Target: Bis(5'-nucleosyl)-tetraphosphatase [asymmetrical] from Endomicrobiia, possibly one domain of it.

Target sequence: MLKEFSCGAVVYKVESGQPVFLLVFSKRNGNWGFPKGHIESGETEKSAAKREIFEETGISEIEFVGNFRAEDTYIISGALKETKDKPVEKHSVYFLAKALIETEKYDVNEISEVAWFNKADAKNKLSFENQKKMLELANEAIIKTEGI

Starting binder, a minibinder and the first parent sequence: MRERVVKVAKRYVKIFNANGKFGDPDDPKNLKVINYKAGDKEEAKKYPLEDLEDGTYFVAEFESKEGHHATVVLFEKDGELDFVSIRIKYVLQ

Predicted structure:
């Protein structure tokens, strides 16, 4: 079976003692999700996740938190030219990343497809069950790490 | 230590099992322990982890009734078992 590999992160910050999560709206798919994309030649998983966070949200100042790594593998229809409309084994890896820079340094309004949500709202915005479970796992890790 | 590691690791499988693919992970018919290891970061790196702290890592591997696989890696810190990673692989149905 053909394989595809993607990396991304649950990106968060803490506001008023509560985690808030960064989601990106996909105009192509019409849904909200975590920043994620295919690994490119020569990248590590973390370098790919950092690049995808920057490309999709404009945020470059992040810290990967703990050794958090969650991988989900499932069968989907392929998204690359050579895999399009074929069954593929999709490997999706998520890290946990704390944003170190507030949005005023990068104008989020110019990227109308990026927004911060509390946990409940993020869960409602996420369309895919695998991303909802990543949110739950990340939230538990954040609470433990941040002492909240 | 094995029992403690397995208990903690199952809690993370339960969190990740929000869509019910593993059934009830507390029911031994639904989730079997198929591997347990303890080692340093070099052992943990075999679960393609990188940038690991020095210390003691534990790996617990589980299989569901349907053959779905979960691997949980934990790190011992200050007398606690901290989450490091989970890897879930679903078999095609």
């Amino acid at each position: 079976m053909l394989k595809e590999f993607s990396c991304g992160a649950v990106v968060y910050k803490v506001e008023s003692g509560q985690p808030v999560f960064l989601l990106v709206f996909s105009k192509r798919n019409g849904n909200w999700g975590f920043p994620k994309g295919h690994i490119e030649s020569g990248e590590t998983e973390k370098s790919a996740a950092k690049r995808e966070i920057f490309e999709e949200t404009g945020i470059s100042e992040i810290e990967f938190v703990g050794n958090f790594r969650a991988e989900d593998t499932y069968i989907i229809s392929g998204a690359l030219k050579e895999t399009k409309d074929k069954p593929v084994e999709k490997h999706s890896v998520y890290f946990l990343a704390k944003a170190l820079i507030e949005t005023e340094k990068y104008d989020v309004n110019e990227i109308s497809e990026v927004a911060w949500f509390n946990k409940a709202d993020a869960k409602n915005k996420l369309s895919f069950e695998n991303q909802k479970k990543m949110l739950e796992l990340a939230n538990e890790a954040i609470i433990k790490t941040e002492g909240i | 230590m094995r029992e403690r590691v397995v208990k903690v690791a199952k809690r993370y499988v339960k969190i990740f099992n929000a869509n019910g693919k593993f059934g009830d992970p507390d029911d031994p018919k639904n989730l079997k322990v198929i591997n347990y290891k303890a080692g340093d970061k070099e052992e943990a790196k075999k679960y393609p982890l990188e940038d690991l702290e020095d210390g003691t890592y534990f790996v617990a591997e589980f299989e569901s009734k349907e053959g779905h696989h979960a691997t949980v890696v934990l790190f011992e810190k200050d007398g606690e078992l901290d989450f490091v990673s989970i890897r879930i692989k679903y078999v095609l149905q």

Every structure and every effect described here was computed, not measured: each outcome rests on how a structure prediction model scored the interface.

Round 1: Positions 16, 51, 86 and 89

This round put aspartate in place of Phe16, glutamine in place of Asp51, leucine in place of Ile86 and arginine in place of Lys89. Together they were predicted to impair binding severely, so the parent sequence stayed as it was. In the parent, Phe16 on the binder's first helix lay against target residues Asp72, Lys133, Met134 and Leu137. Asp51, in a loop, formed a salt bridge with target Lys46. On strand 4, Ile86 paired through its backbone with target Arg69 and Glu71 and touched Ala70, while Lys89 rested on Thr73. The model could not place the variant reliably, so no new contacts can be read. One likely factor is that a charged side chain replaced a nonpolar ring beside Met134 and Leu137.

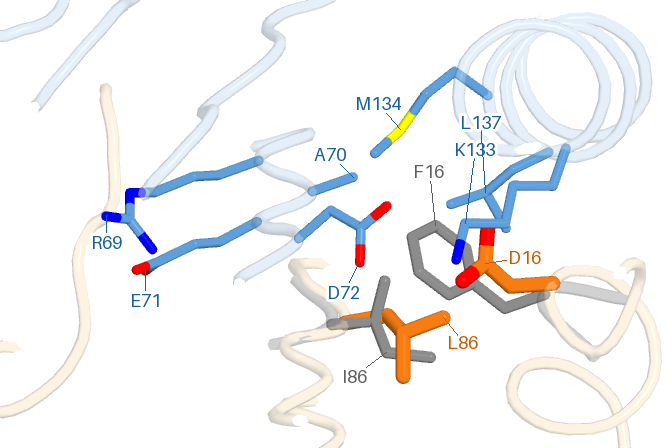
Aspartate in place of Phe16 and leucine in place of Ile86, old side chains gray and new ones orange, laid onto the earlier design's pose, with target residues Arg69, Ala70, Glu71, Asp72, Lys133, Met134 and Leu137 in blue. Here and below, any dashes link polar atoms that lie close in one sampled model; the description keeps to bonds found in a majority of the models.

Round 2: Positions 75 and 86

Glutamate in place of Phe75 was combined with phenylalanine in place of Ile86. The modelled interaction became much weaker, and neither substitution was kept. Phe75, on strand 3, had no lasting contact with the target, so its contacts explain nothing. Ile86 sat on strand 4, in backbone pairing with target Arg69 and Glu71 and against Ala70. Phenylalanine is bulkier than isoleucine and may have fitted poorly there, but the binding pose was too uncertain to show it.

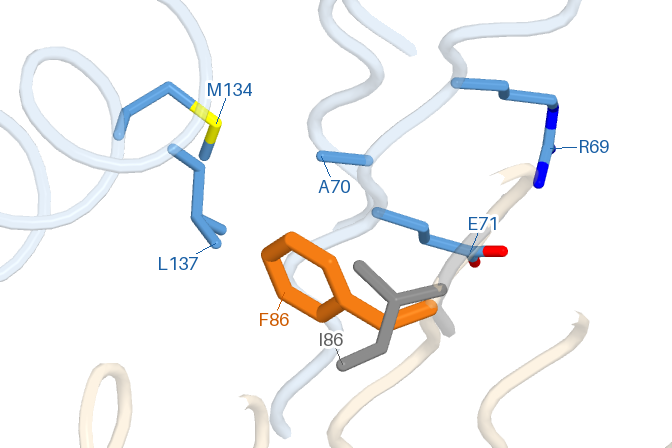
Phenylalanine in place of Ile86, with target residues Arg69, Ala70, Glu71, Met134 and Leu137.

Round 3: Positions 52 and 87

The substitutions were phenylalanine in place of Leu52 and histidine in place of Arg87. Predicted binding was impaired, though less drastically than in the rounds before, and the parent sequence was retained. Leu52, in a loop, had touched target Asn67. Arg87, on strand 4, had both lain against target Glu71 and formed a salt bridge with it. Histidine is often uncharged near neutral pH, so it may have answered Glu71 less well. The two changes were not separated, and the variant had no trustworthy pose.

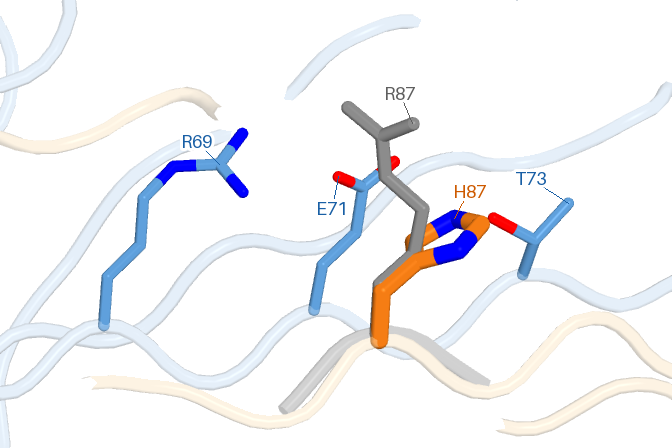
Histidine in place of Arg87, laid onto the earlier design's pose, with target residues Arg69, Glu71 and Thr73.

Round 4: Positions 16, 51, 84 and 92

Here glutamate stood in place of Phe16, glutamate in place of Asp51, tyrosine in place of Val84 and tryptophan in place of Leu92. The set was predicted to weaken the interaction greatly, and the parent sequence carried on unchanged. Phe16 had its contacts with target Asp72, Lys133, Met134 and Leu137, and Asp51 its salt bridge with Lys46. On strand 4, Val84 touched target Asn67 and paired by backbone with Arg69, while Leu92 lay on Ile75. None of this could be followed into the variant, whose placement was unreliable. As with aspartate, a charge at position 16 was probably a poor match for Met134 and Leu137.

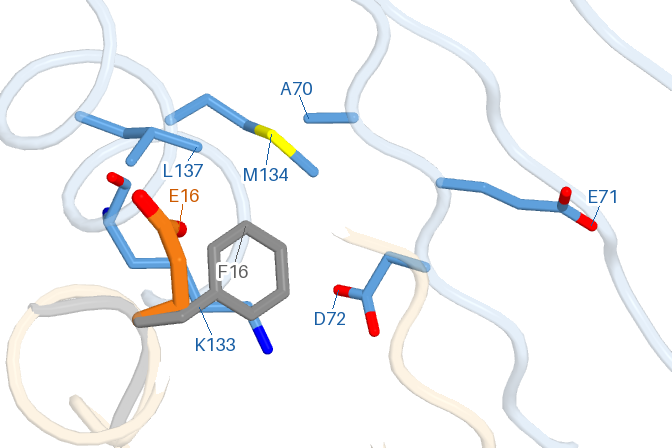
Glutamate in place of Phe16, laid onto the earlier design's pose, with target residues Ala70, Glu71, Asp72, Lys133, Met134 and Leu137.

Round 5: Positions 41 and 87

Serine replaced Lys41, and lysine went in place of Arg87. The pair was predicted to improve binding, and both substitutions entered the parent sequence. Position 41, on helix 2, had no lasting target contact before or after. At position 87, lysine still lay against target Glu71, although the salt bridge was no longer seen. Ile15, on helix 1, also lost its contact with target Glu136. Lysine keeps a positive charge near Glu71, which may explain why the change was tolerated; the contacts do not explain the gain itself.

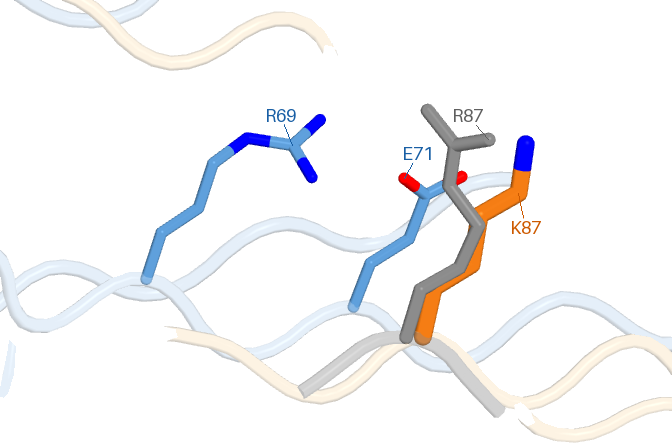
Lysine in place of Arg87, with target residues Arg69 and Glu71.

Round 6: Positions 83 and 88

Two strand 4 residues changed: isoleucine came in place of Phe83 and leucine in place of Ile88. The modelled interaction weakened severely, leaving the parent sequence as it was. Phe83 had rested on target Phe68 and Leu137, and Ile88 had paired through its backbone with Glu71 and Thr73. The variant could not be docked with confidence. Isoleucine is nonpolar but has no aromatic ring, so it may have covered Phe68 and Leu137 less well, though leucine at 88 could have contributed.

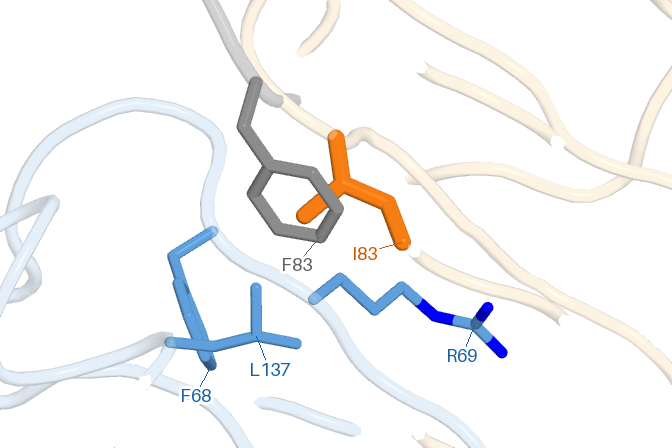
Isoleucine in place of Phe83, with target residues Phe68, Arg69 and Leu137.

Round 7: Positions 6, 88 and 92

Isoleucine in place of Val6, leucine in place of Ile88 and isoleucine in place of Leu92 were tried together. They were predicted to impair binding by a wide margin, and none was carried forward. Val6, on helix 1, had no lasting target contact. Ile88 had its backbone pairing with target Glu71 and Thr73, and Leu92, near the end of strand 4, lay on Ile75. All three swaps exchange one nonpolar side chain for another, so simple chemistry does not explain so large a loss, and the uncertain pose offers no further clue.

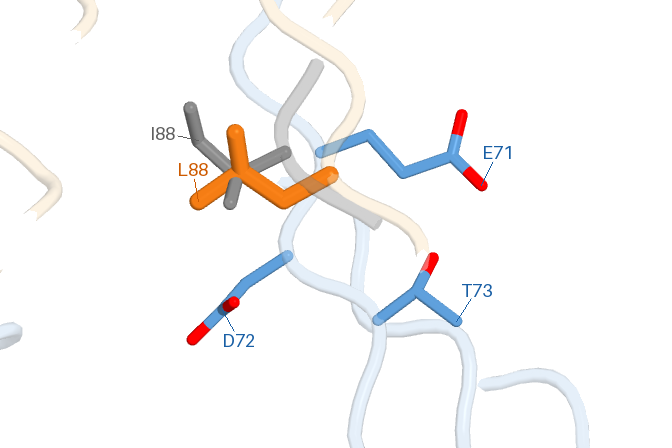
Leucine in place of Ile88, with target residues Glu71, Asp72 and Thr73.

Round 8: Positions 48, 50 and 83

Valine was placed in place of Pro48, lysine in place of Glu50 and isoleucine in place of Phe83. The predicted interaction became far weaker, and the parent sequence held. The two loop residues had made only slight contacts: Pro48 with target Glu45 and Arg69, Glu50 with Thr44, Glu45 and Lys46. Phe83 had the larger role, against Phe68 and Leu137. Losing its aromatic ring may again have mattered, but the three changes cannot be told apart, and the model gave no dependable arrangement.

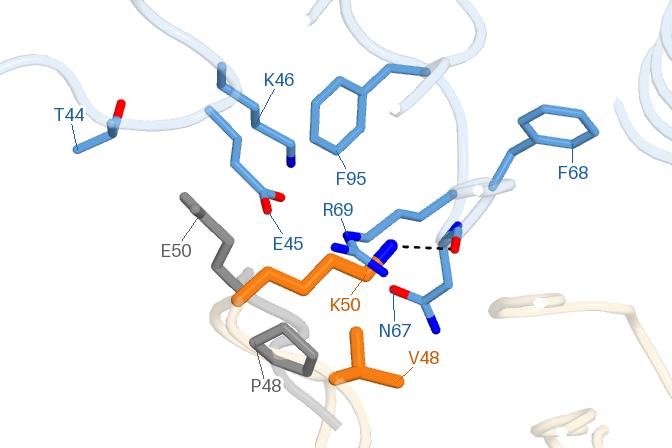
Lysine in place of Glu50 and valine in place of Pro48, with target residues including Thr44, Glu45, Lys46, Asn67, Phe68 and Arg69.

Round 9: Positions 12, 16 and 53

The substitutions were asparagine in place of Tyr12, alanine in place of Phe16 and glutamine in place of Glu53. Binding was predicted to suffer heavily, so all three were dropped. On helix 1, Tyr12 had lain on target Leu137 and hydrogen-bonded to Glu140. Phe16 had covered Ala70, Lys133, Met134 and Leu137, with its backbone also hydrogen-bonded to Lys133. Glu53, in a loop, only grazed Asn67. Asparagine and alanine are both much smaller than the aromatic residues they replaced, which probably left less cover over Leu137. No firm pose was available to check this.

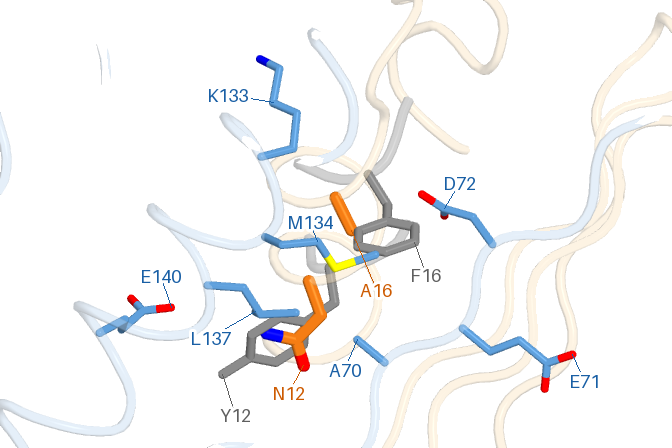
Alanine in place of Phe16 and asparagine in place of Tyr12, with target residues Ala70, Glu71, Asp72, Lys133, Met134, Leu137 and Glu140.

Round 10: Positions 6, 89 and 92

Isoleucine in place of Val6 and isoleucine in place of Leu92 returned, now with leucine in place of Lys89. The modelled interaction got stronger, and all three joined the parent sequence. Position 6 still had no lasting target contact. Leucine at 89 kept the contact with target Thr73 and added Ile75. Isoleucine at 92 paired by backbone with Ile75 and Ser77 and touched Ile76. Lys87 regained a salt bridge with Glu71, and Tyr90 gained backbone pairing with Ile75. Nonpolar leucine plausibly suits Ile75 better than charged lysine, but the gain belongs to the set.

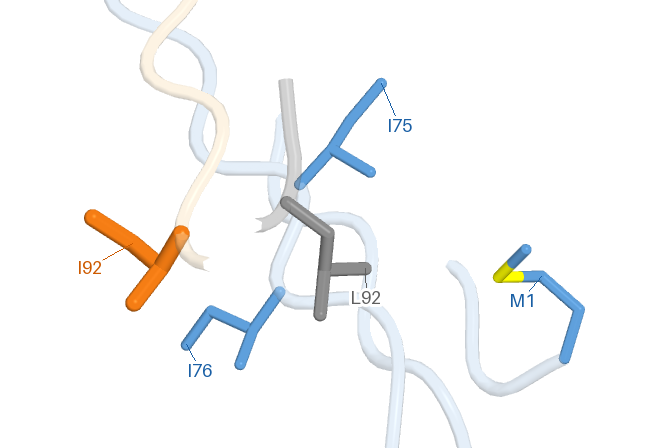
Isoleucine in place of Leu92, with target residues Met1, Ile75 and Ile76.

Round 11: Positions 53 and 86

Lysine in place of Glu53 was paired with valine in place of Ile86. Predicted binding fell sharply, and the parent sequence was unaltered. The binder shifted on the target. Position 53 lost its faint contact with Asn67. At 86, the backbone pairing with target Arg69 and Glu71 gave way to pairing with Ile75, and the contact with Ala70 vanished. Pro48 also came away from Arg69, Leu89 from Thr73, and the salt bridge from Asp82 to Lys144 was lost. Valine is smaller than isoleucine and may have held this strand less well, but lysine at 53 is not ruled out.

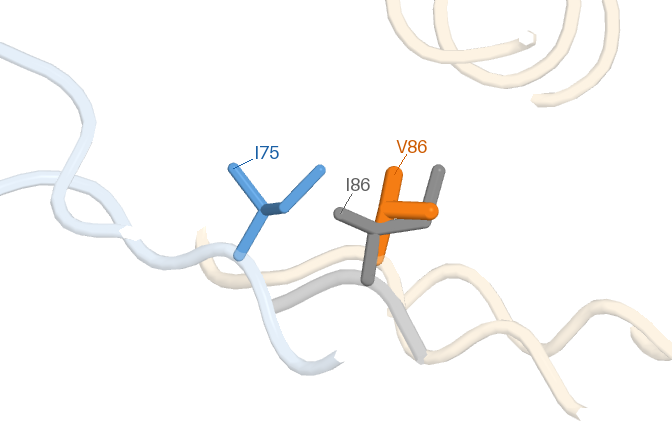
Valine in place of Ile86, with the old binder laid onto the new pose and target residue Ile75 drawn.

Round 12: Positions 11 and 91

Leucine in place of Arg11 and tryptophan in place of Val91 made up this round. They were predicted to impair binding strongly, and neither was adopted. Arg11, on helix 1, had formed a salt bridge with target Glu140; Val91, on strand 4, had touched Ile75 only lightly. Leucine has no charge to offer Glu140, which may be part of the loss. Tryptophan's share is unknown, since the complex was not confidently placed.

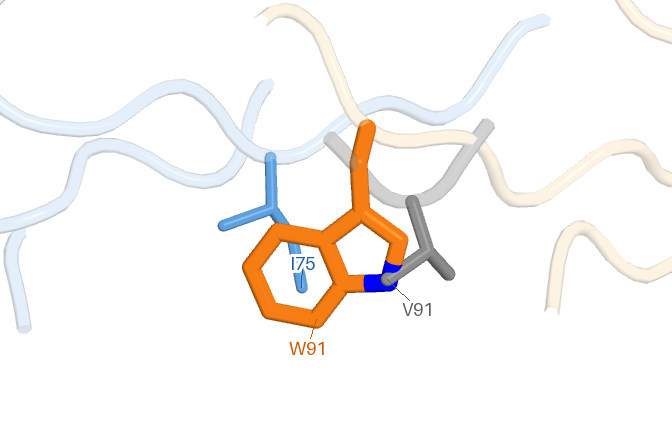
Tryptophan in place of Val91, with target residue Ile75.

Round 13: Position 48

The single substitution was glycine in place of Pro48. It made the modelled interaction weaker, and the parent sequence kept its proline. In this loop, Pro48 had lain against target Arg69, and glycine left only a trace of that contact. Elsewhere, Ala18 lost its contact with Lys133, and Lys87 its salt bridge with Glu71. Because nothing else changed, the effect can be assigned to this position, probably because glycine has no side chain to cover Arg69.

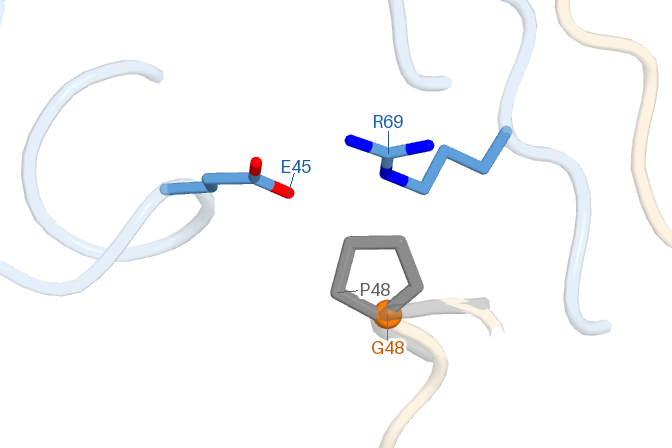
Glycine in place of Pro48, with target residues Glu45 and Arg69.

Round 14: Position 10

Arginine in place of Lys10 was tested alone. It was predicted to improve binding and became part of the parent sequence. This helix 1 residue had no lasting contact with the target before or after, and both side chains are positively charged. The credit belongs to the substitution, but the contacts do not explain it.

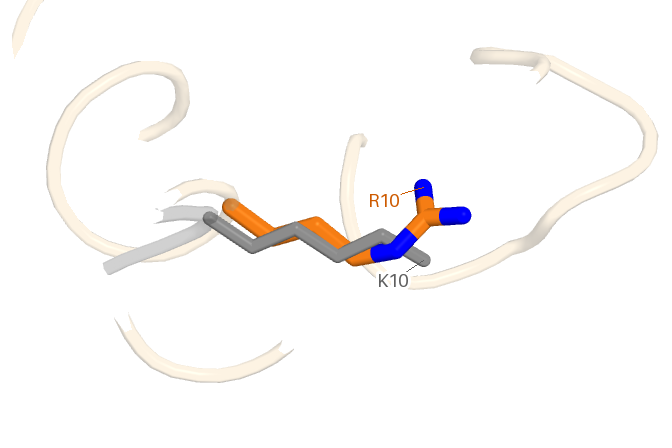
Arginine in place of Lys10, with no target residue close enough to be drawn.

Round 15: Positions 53 and 88

Proline in place of Glu53 accompanied leucine in place of Ile88. The modelled interaction strengthened, and both were carried forward. Position 53 still only brushed target Asn67, and position 88 kept its backbone pairing with Glu71 and Thr73. Leucine at 88 had appeared in two weaker variants, each time with other changes and in an earlier parent, so its effect seems to depend on its surroundings. The contacts do not show where the improvement came from.

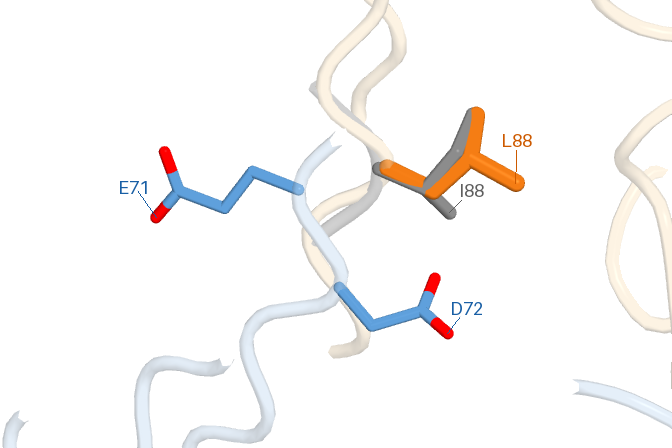
Leucine in place of Ile88, with target residues Glu71 and Asp72.

Round 16: Positions 83, 84 and 89

Three neighbors on strand 4 were changed, with glutamine in place of Phe83, glutamine in place of Val84 and tyrosine in place of Leu89. Together they were predicted to impair binding greatly, and the parent sequence remained. Phe83 had lain on target Phe68 and Leu137, Val84 on Asn67 with backbone pairing to Arg69, and Leu89 on Thr73 and Ile75. Polar glutamine is probably a poor partner for Phe68 and Leu137. The variant's pose was too doubtful to separate the three effects.

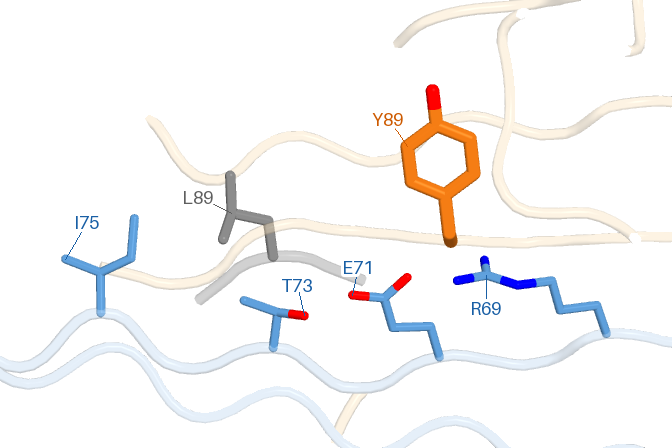
Tyrosine in place of Leu89, laid onto the earlier design's pose, with target residues Arg69, Glu71, Thr73 and Ile75.

Round 17: Positions 12, 80, 83 and 88

This set had glutamate in place of Tyr12, aspartate in place of Glu80, arginine in place of Phe83 and tryptophan in place of Leu88. The predicted interaction weakened drastically, and no change was retained. Tyr12 and Phe83 had both rested on target Leu137, with Phe83 also on Phe68. Glu80 had formed a salt bridge with Lys144, and Leu88 had paired by backbone with Glu71 and Thr73. Two aromatic residues beside Leu137 became charged, a likely contributor, though the model settled on no clear pose.

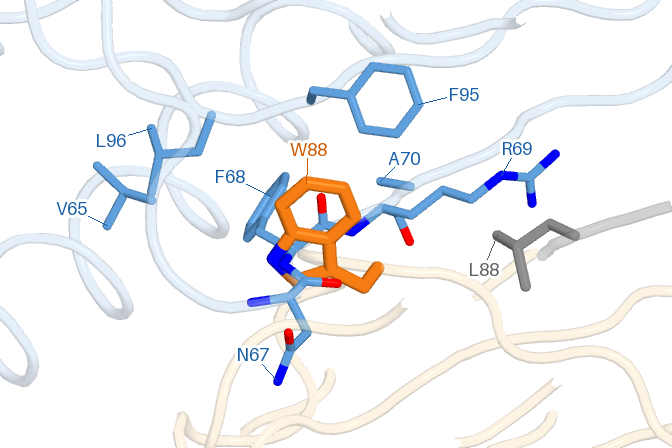
Tryptophan in place of Leu88, laid onto the earlier design's pose, with target residues including Val65, Asn67, Phe68, Arg69 and Ala70.

Round 18: Positions 20, 31, 58 and 82

Aspartate in place of Gly20, valine in place of Leu31, tyrosine in place of Phe58 and glutamate in place of Asp82 were introduced together. They were predicted to improve binding, and all four were kept. Positions 20, 31 and 58 had no lasting target contact before or after. Glutamate at 82 kept the negative charge but lost the salt bridge with target Lys144. Elsewhere, Ile15 gained contact with Lys133, Ser85 with Arg69 and Leu88 with Asp72, while Phe16 moved off Ala70 and Asp72, and Ala18 off Glu129. These mixed shifts do not settle which substitution helped.

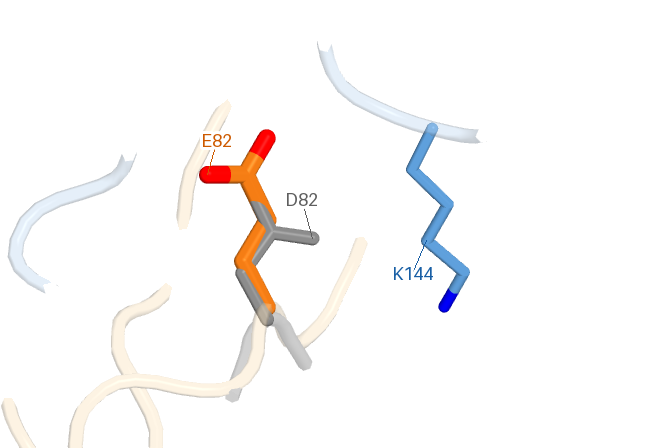
Glutamate in place of Asp82, with target residue Lys144.

The final design

The variant from Round 18 was the overall best, with a confidently modelled interface and predicted binding far stronger than the starting design's.

Final binder: MRERVIKVARRYVKIFNANDKFGDPDDPKNVKVINYKAGDSEEAKKYPLEDLPDGTYYVAEFESKEGHHATVVLFEKDGELEFVSIKLLYVIQ

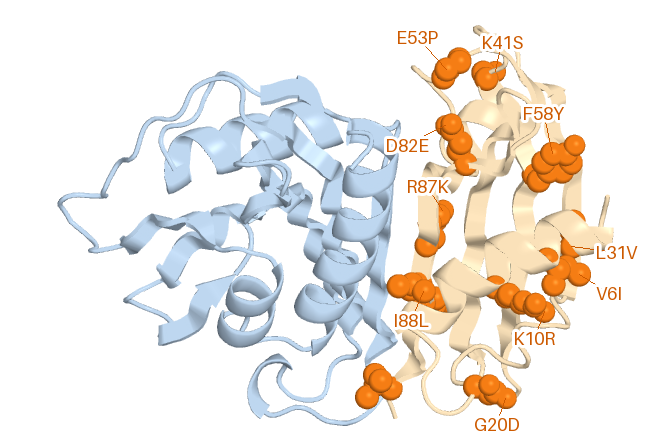
The whole final complex, target pale blue and binder pale orange, with the side chains that differ from the start shown as orange spheres.

What this target wants from a binder

The predictions favor two cooperating surfaces. On helix 1, Tyr12 and Phe16 lay against the target's Leu137, with Phe16 also covering Lys133 and Met134. Phe83 on strand 4 reached Leu137 too, along with Phe68. These three positions appear to need large aromatic side chains: every smaller, polar or charged replacement tried there came in a much weaker variant, although always alongside other changes. Arg11 is best left positive, facing Glu140.

The second surface was strand 4, whose backbone paired with target residues from Arg69 to Ser77. Isoleucine at 86 looked the safest choice, since leucine, phenylalanine and valine all appeared in much weaker variants, again never alone. Position 87 favored a positive residue near Glu71, with lysine accepted and histidine not. Leucine at 89 and isoleucine at 92 suited the nonpolar stretch around Ile75. Leucine at 88 was accepted only in a later parent, a reminder that a substitution's effect can depend on the rest of the sequence.

In the loop, proline at 48 was worth keeping against Arg69, as glycine alone weakened the prediction. The salt bridge from position 82 to Lys144 seemed dispensable. Arginine at 10 helped without touching the target, so contacts are not the whole story. Above all, the predictions advise against putting charge or polarity over Leu137, and against disturbing the strand that pairs with the target.